# Fitting a nanobody to the helices and loops of a response regulator

A site made of helices and loops poses a mixed chemical problem. Oily side chains offer surfaces to bury, while acidic groups and exposed backbone need polar partners to replace the water a binder pushes aside. The target here is a response regulator transcription factor from the Terrabacteria group of bacteria, and the binder is a nanobody.

Target sequence: MLRAFIVAATPVLRSGLRAMLNSPGIEVVGDAPSLAAAPDLHSASVVVVDERLLDDVLRGIEGERGMAVLALADDERSATSLRILNLRGWGIVLPDAPPDELQAAVMAVGQGLVVLPPALAERMLNRLPVSLSEQNTPLDEPLTPREMQVLDWLGQGLSNKLIARQLQISEHTVKFHISSVYAKLGVSSRTEAVRRGSQLGIITQ

Starting nanobody: QVQLQESGGGLVQAGGSLRLSCAASGSIVSKAFMTWYRQAPGKQREWVATMYKGGGTQYASSVEGRFTLSRDNAKNTVYLQMNSLKPEDTAVYYCNLLRGPSEYWGQGTQVTVSS

Modelled complex:
């Protein structure tokens, strides 16, 4: 039974989170509108916190060895703040996450895992320099709209023929755009283009 | 059909700041490429900055370090924060949204930077 405490500014959010965390594996041991109103916060192993209260909660649990935090947020700054505190586990879910996602995230961070929404995880991974093995630099020349569309569909696995249909252009023209994408990304294959495009945060996947 | 509405333009003194907004009808911004262009009188439209759908950003060299893109998916809006504005930044600024095969343009917002 994982013991969770909710810190969120409004009664509607606290009641909603309590209802969403109603699960056989999770015991919500309390909720509060602020850190100051939560003297027994430390009785829980996981704190679920609204973005607005995250900084205050993190200051209040600084030094706790067994505490995990799950934040309702969507920004990289929140993830950075959580990461640097050496929490047992930590994570972020979007404020509109469904109950099963919220429950899974609480259980995962309580077991020492890190949980991030896919888009945020991709931004954080794609911003990490590959500095010791390869340098990531901005493109010298930006992708054109067609090149962005083509690269996006390459990443989704579409054939040149299907890309041509989507854009209502010839396959020859698609191949021209692909060649230009390869040149701008400094790659020579479809697999490399998709990997590089994802690494630079141009596309997802 | 998606509609884009730019706002936040105006007159500002050199060294000042403005924040442009591009609001889209419908929930489309989170899965799209969003680009700002600008066009000064008598000049060709020029690329300013792109927010890629994967979260990366890229800026023209003339604005890098001064302009910052951000996105609010709940409001379906992209922002261009423009700091340290120069008279050379005077232009009509256009928002462009690219999703799948479709390309959408806003009507433009005037930015005027006085010396």
């Amino acid at each position: 039974m994982l013991r969770a405490f909710i810190v969120a500014a409004t009664p509607v959010l606290r009641s909603g989170l309590r209802a969403m965390l109603n699960s056989p594996g999770i015991e919500v041991v309390g909720d509060a509108p602020s850190l100051a109103a939560a003297p027994d916060l430390h009785s829980a192993s996981v704190v679920v916190v609204d973005e607005r209260l995250l900084d205050d909660v993190l200051r209040g649990i600084e030094g706790e060895r067994g505490m995990a935090v799950l934040a309702l947020a969507d920004d990289e700054r929140s993830a950075t703040s959580l990461r640097i505190l050496n929490l047992r586990g930590w994570g972020i879910v979007l404020p509109d996450a469904p109950p099963d996602e919220l429950q899974a995230a609480v259980m995962a961070v309580g077991q020492g895992l890190v949980v991030l929404p896919p888009a945020l995880a991709e931004r954080m991974l794609n911003r990490l320099p590959v500095s010791l093995s390869e340098q990531n630099t901005p493109l010298d020349e930006p992708l054109t709209p067609r090149e962005m569309q083509v690269l996006d569909w390459l990443g989704q696995g579409l054939s040149n023929k299907l890309i041509a249909r989507q854009l209502q252009i010839s396959e020859h023209t698609v191949k021209f755009h692909i060649s230009s994408v390869y040149a701008k990304l400094g790659v020579s294959s479809r697999t490399e283009a998709v990997r590089r495009g994802s690494q630079l945060g141009i596309i997802t996947q | 059909q998606v509609q884009l509405q730019e706002s936040g333009g105006g007159l500002v003194q050199a060294g000042g700041s403005l924040r442009l907004s591009c609001a889209a009808s419908g929930s489309i911004v989170s899965k799209a490429f969003m680009t700002w262009y600008r066009q000064a009188p008598g000049k060709q439209r020029e690329w300013v900055a792109t927010m890629y759908k994967g979260g990366g950003t890229q800026y023209a060299s003339s604005v890098e370090g001064r302009f910052t893109l951000s996105r609010d998916n709940a409001k379906n809006t992209v922002y261009l924060q423009m700091n340290s504005l120069k008279p050379e930044d005077t232009a009509v600024y256009y928002c462009n949204l690219l999703r799948g095969p479709s390309e959408y343009w806003g009507q433009g917002t005037q930015v005027t930077v006085s010396s």

All structures and binding effects described here are computed, and only experiments could confirm them. Residues are numbered sequentially along each chain, without an antibody numbering scheme.

At the start, the nanobody's CDR2 loop, from K53 to G56, forms backbone hydrogen bonds with target G201 and I202. K53 also makes a salt bridge with target D152. Binder F33, Y52 and L98 gather around target M148, while W47 and Q58 rest on target P142. In CDR3, G100 and P101 meet target Q149 and W153. Each design modifies the best design so far and is compared with it.

## Y52R

Y52R in CDR2 is predicted to bind far worse. The tyrosine lies against target M148 and I202, whereas the arginine variant has no reliable modelled pose. A charged group is probably a poor substitute for a ring on this oily patch, and Y52 stays.

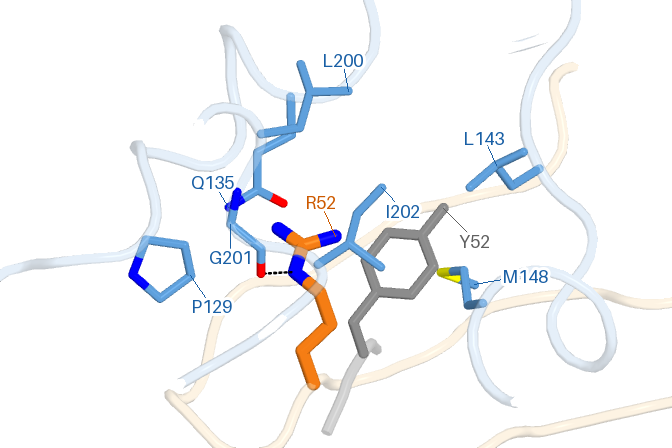
Y52R near target L143, M148 and I202, with the old side chain gray, the new one orange and target residues blue. In every panel, a dashed line is a polar contact in that particular model; the text follows the consensus of the predictions, so the two can differ.

## Q58D

Q58D, also in CDR2, comes out far behind in the prediction. Glutamine hydrogen-bonds to the backbone of target L139 and touches P142. With aspartate, the complex cannot be modelled with confidence. The shorter side chain may fall short of that backbone, and it brings negative charge toward an already acidic loop.

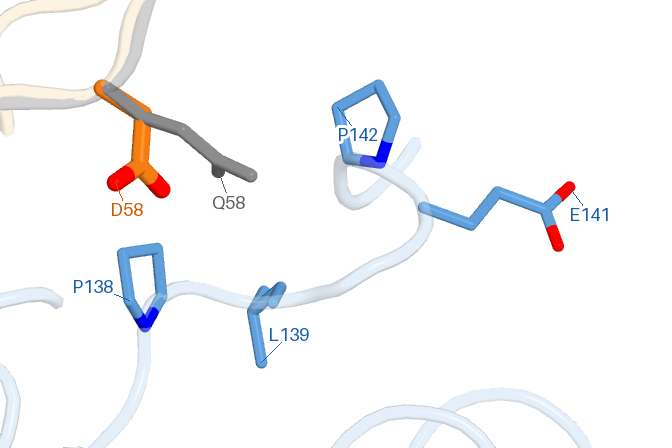
Q58D laid onto the earlier design's pose, beside target L139, E141 and P142.

## G100E

G100E in CDR3 is predicted to weaken binding. Glycine's backbone bonds to target Q149. Glutamate instead packs against and hydrogen-bonds to target W153, but sits near the like charge of D152. Although binder S61 gains a bond to target D140, the G54 bond to I202, the Q58 bond to L139 and the P101 contact with W153 disappear. Repulsion and these losses plausibly outweigh the gains, so the starting design stands.

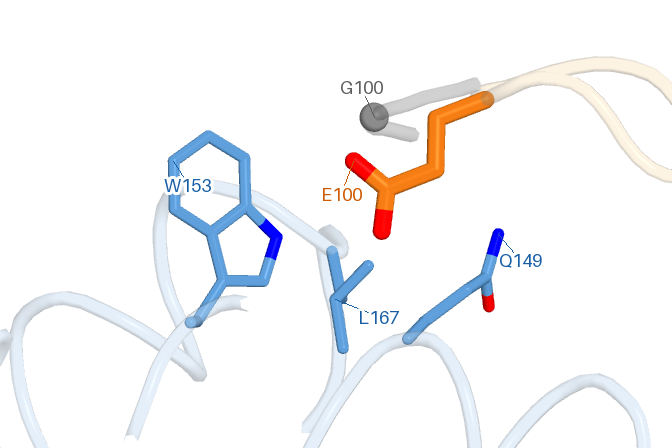
G100E with target Q149, W153 and L167.

## A32S

A32S in CDR1 comes out ahead in the prediction and is carried forward. Neither alanine nor serine makes steady contact with the target, so the contacts do not explain the gain.

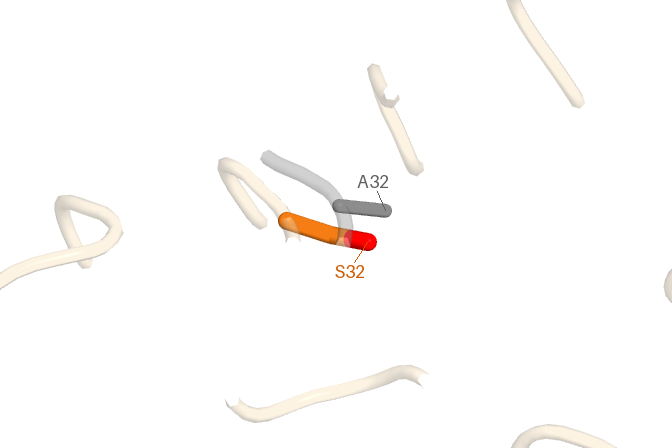
A32S, with no target residue close enough to be drawn.

## T50F and G54V

Together, the CDR2 swaps T50F and G54V are predicted to impair binding severely. T50 only grazes target M148, and G54 makes backbone bonds with target G201 and I202. The variant yields no dependable pose and is dropped. Either added bulk could crowd the interface, but the pair does not show which.

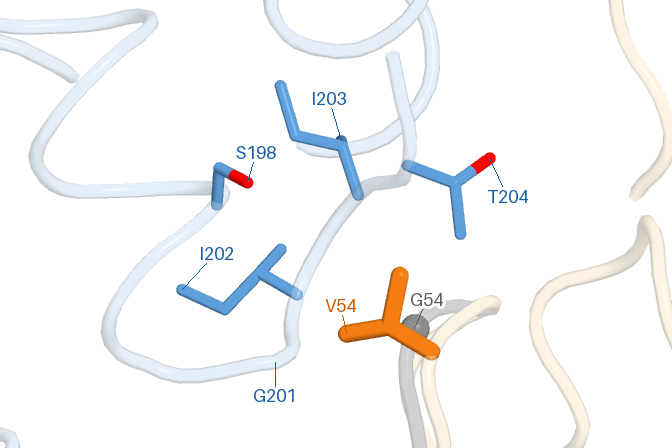
G54V laid onto the earlier design's pose, near target G201, I202 and I203.

## G56L

G56L in CDR2 is predicted to strengthen binding, and this becomes the best design so far. Leucine keeps glycine's backbone bond to target G201 and adds packing against L200, G201 and I202. Binder Y52 also gains contact with target L143, including a hydrogen bond to its backbone. The likely benefit is burial of more nonpolar surface without giving up the backbone pairing.

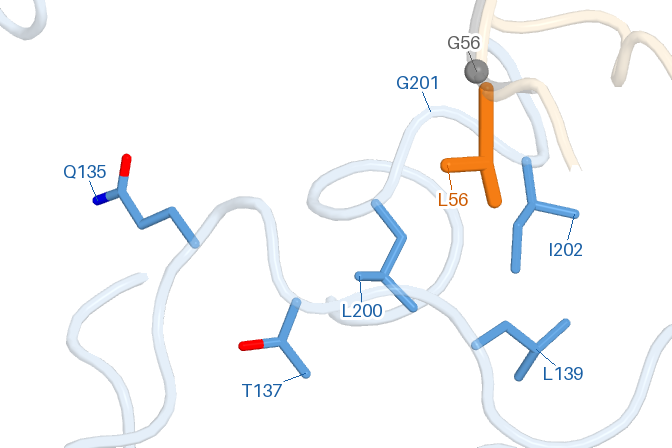
G56L among target L139, L200, G201 and I202.

## L98Y

With L98Y in CDR3, the nanobody is predicted to bind much worse. Leucine nestles against target P145, M148 and Q149, while tyrosine leaves the binding arrangement uncertain. Its longer, rigid side chain may not fit against this helix, and L98 is retained.

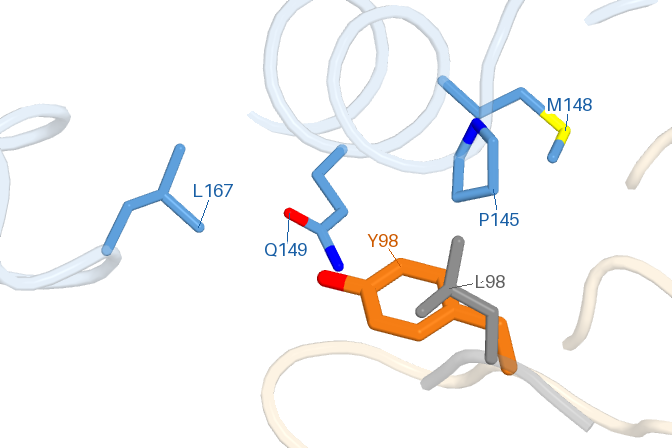
L98Y beside target P145, M148 and Q149.

## M34V and T50I

M34V in CDR1 and T50I in CDR2 are jointly predicted to improve binding, and both are kept. Position 34 has no lasting target contact before or after. At position 50, threonine's glancing touch on target M148 becomes isoleucine packing on both M148 and P142. Trading a hydroxyl for hydrocarbon suits these nonpolar neighbours, though the gain cannot be assigned to either swap alone.

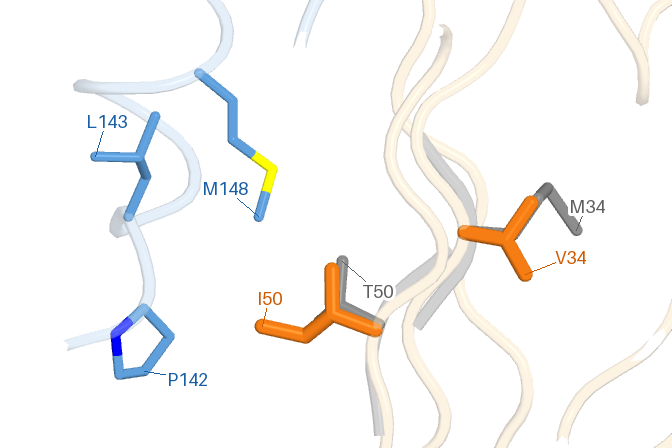
T50I and M34V, with target P142, L143 and M148.

## L56W

L56W is predicted to weaken binding sharply. Tryptophan preserves leucine's backbone bond to target G201 and its packing on G201 and I202, and also reaches P138 and L139. However, binder Y52 and Q58, which by now both touch target L139, lose that packing. The large ring seems to gain its contacts at its neighbours' expense, so leucine stays.

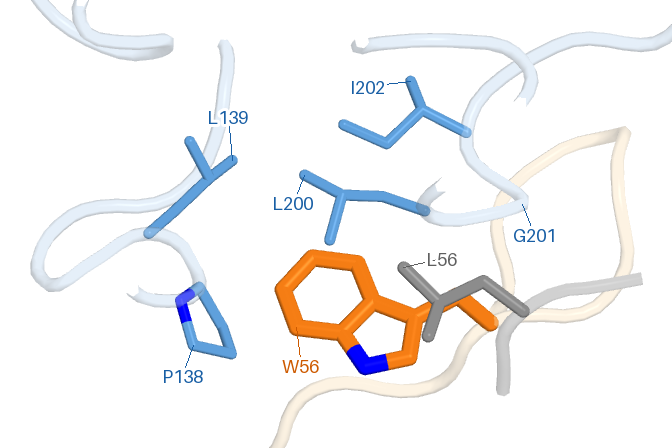
L56W with target P138, L139, G201 and I202.

## G54F and P101N

The combination of G54F in CDR2 and P101N in CDR3 falls far behind in the prediction, with no trustworthy pose. In the best design so far, G54 bonds to the backbone of target G201 and P101 lies on W153. A ring could obstruct the first contact and a polar amide could loosen the second, but their effects are not separated.

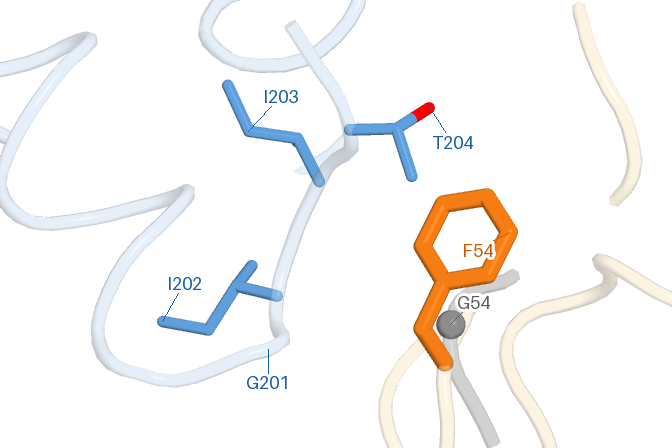
G54F near target G201, I202, I203 and T204.

## T35Y and P101F

T35Y in CDR1 with P101F in CDR3 is predicted to bind far worse. Where threonine just brushes target M148, tyrosine packs on T144 and P145 and bonds to the backbone of L143 and T144. Phenylalanine extends proline's contact with target W153 to L158, Q166 and L167.

Meanwhile, binder F33 trades target I202 for I203, I50 loses M148, and Y52 loses L139. The added rings may disturb the central fit, a reminder that new contacts need not add up to a gain. Neither swap is kept.

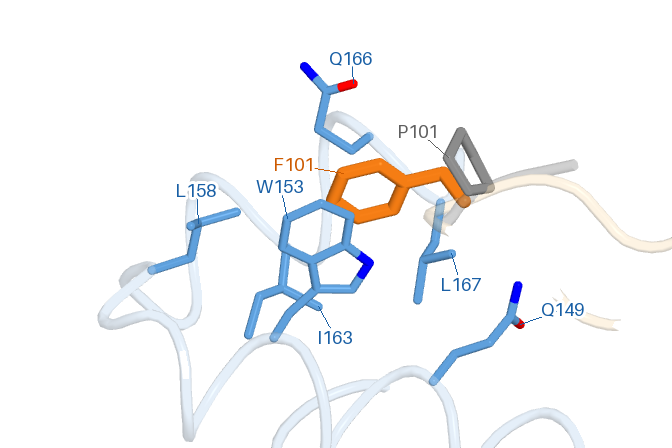
P101F with target W153, L158, Q166 and L167.

## L56V

L56V is predicted to impair binding. Valine retains the backbone bond to target G201 and the packing on G201 and I202, yet binder Y52 and Q58 again lose their packing on target L139. Since glycine, valine and tryptophan each trail leucine, its intermediate size and shape appear to suit this spot.

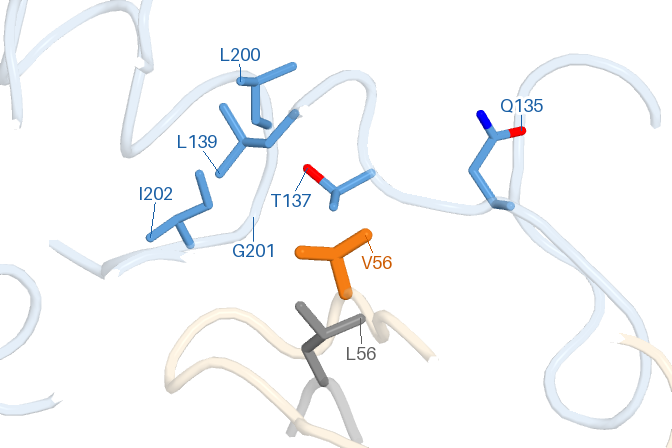
L56V beside target L139, G201 and I202.

## G54D

G54D alone comes out far behind in the prediction. Glycine pairs with the backbone of target G201, while the aspartate variant cannot be placed reliably. This fits the paired swaps to valine and phenylalanine, and suggests that the turn needs glycine's small size or backbone freedom.

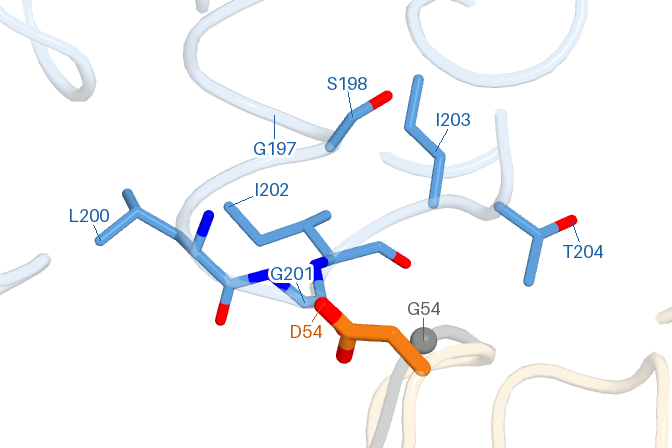
G54D laid onto the earlier design's pose, near target G201, I202 and T204.

## I50V and S102P

I50V together with S102P in CDR3 is predicted to weaken binding. Valine still touches target M148 but no longer reaches P142. Proline gives up serine's faint contact with target Q149, and binder L98 loses M148. Thinner packing is a plausible cause, though either swap could be responsible, and both are dropped.

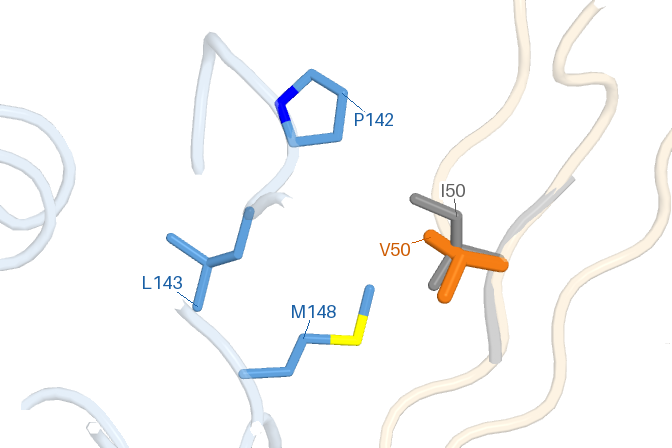
I50V with target P142, L143 and M148.

## G100R

For G100R, the prediction is much worse binding. Glycine's backbone bonds to target Q149, but with arginine no convincing pose emerges. Both charges have now fared worse than glycine, so the difficulty may lie in accommodating a long side chain here.

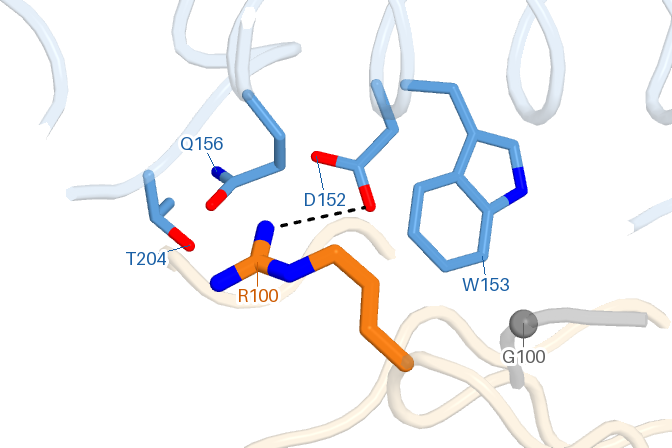
G100R near target D152, W153 and Q156.

## I50T and K53R

The CDR2 pair I50T and K53R is predicted to impair binding greatly. Arginine keeps lysine's packing and salt bridge with target D152 and its backbone bond to I202, and adds a hydrogen bond to T204. Threonine keeps target M148 but loses P142, and binder Y52 loses L139. The lost packing may outweigh the new bond, although arginine's own effect is unknown. I50 and K53 stay.

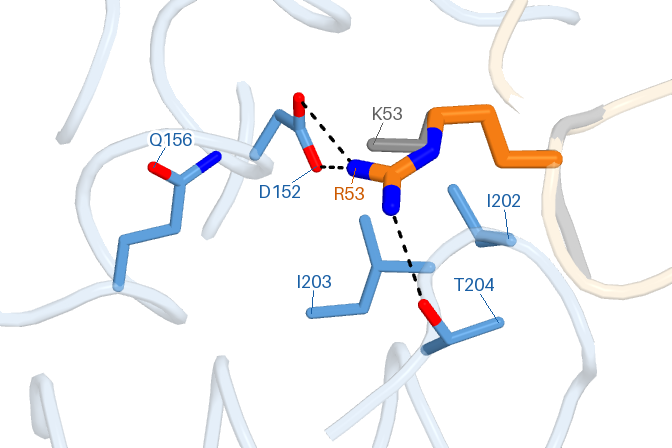
K53R with target D152, I202 and T204.

## Y52I

Y52I is predicted to bind far worse, and its position on the target is left unresolved. Tyrosine now spans target L139, L143, M148 and I202 and bonds to the backbone of L143. As both arginine and isoleucine fare badly, this spot probably calls for the broad ring, perhaps with its hydroxyl, beyond mere length or oiliness.

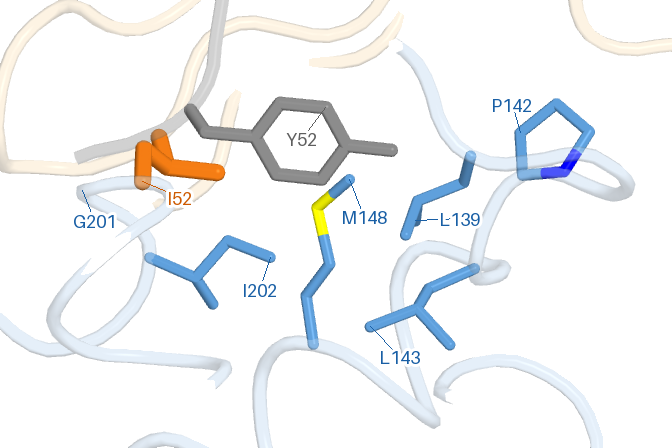
Y52I among target L139, L143, M148 and I202.

## F33I and P101R

F33I in CDR1 with P101R in CDR3 comes out far behind in the prediction. Isoleucine keeps phenylalanine's contacts with target M148 and I202 but loses D152. Arginine still lies on target W153, adding packing and a salt bridge with D152 and a backbone bond to Q149.

The pose shifts, bringing binder Y52 onto target L200, K53 onto G201 and E103 onto P145. However, I50 loses target M148, and Y52 loses L139 and its bond to L143. The new contacts apparently fail to compensate, and the pair is dropped.

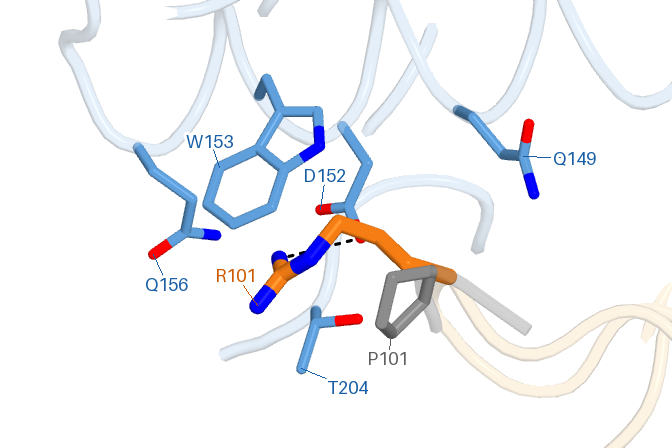
P101R near target Q149, D152 and W153, with the old binder laid onto the new pose.

## The resulting nanobody

The best design overall carries A32S, M34V, T50I and G56L. It is predicted to bind far better than the starting nanobody, with a confidently modelled interface.

Final sequence: QVQLQESGGGLVQAGGSLRLSCAASGSIVSKSFVTWYRQAPGKQREWVAIMYKGGLTQYASSVEGRFTLSRDNAKNTVYLQMNSLKPEDTAVYYCNLLRGPSEYWGQGTQVTVSS

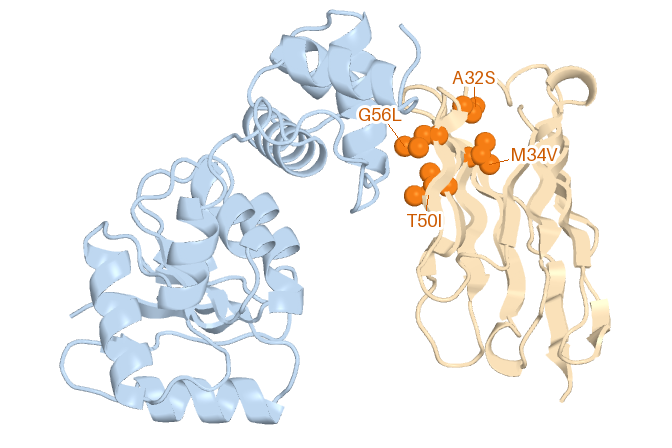
The whole final complex, with the target pale blue, the binder pale orange and side chains that differ from the start as orange spheres.

## What this target wants from a binder

The predictions favor close nonpolar packing around target P142, M148 and I202, supplied by binder F33, W47, I50, Y52 and L98. Single swaps support an aromatic ring at 52, leucine at 98, and leucine at 56 beside target G201 and I202. The case for I50, and for P101 against target W153, rests on contacts and paired swaps.

The favored polar contacts are CDR2 backbone bonds to target G201 and I202, a positive side chain at 53 facing D152, and glutamine at 58 reaching the backbone of L139 and D140. Glycine is preferred at 54 and 100. S32 and V34 accompany predicted gains without steady target contact.

The predictions argue against acidic side chains at 54, 58 and 100, arginine at 52 and 100, and large rings at 56 and 98. They also discourage new contacts that cost the existing packing on target L139 and M148.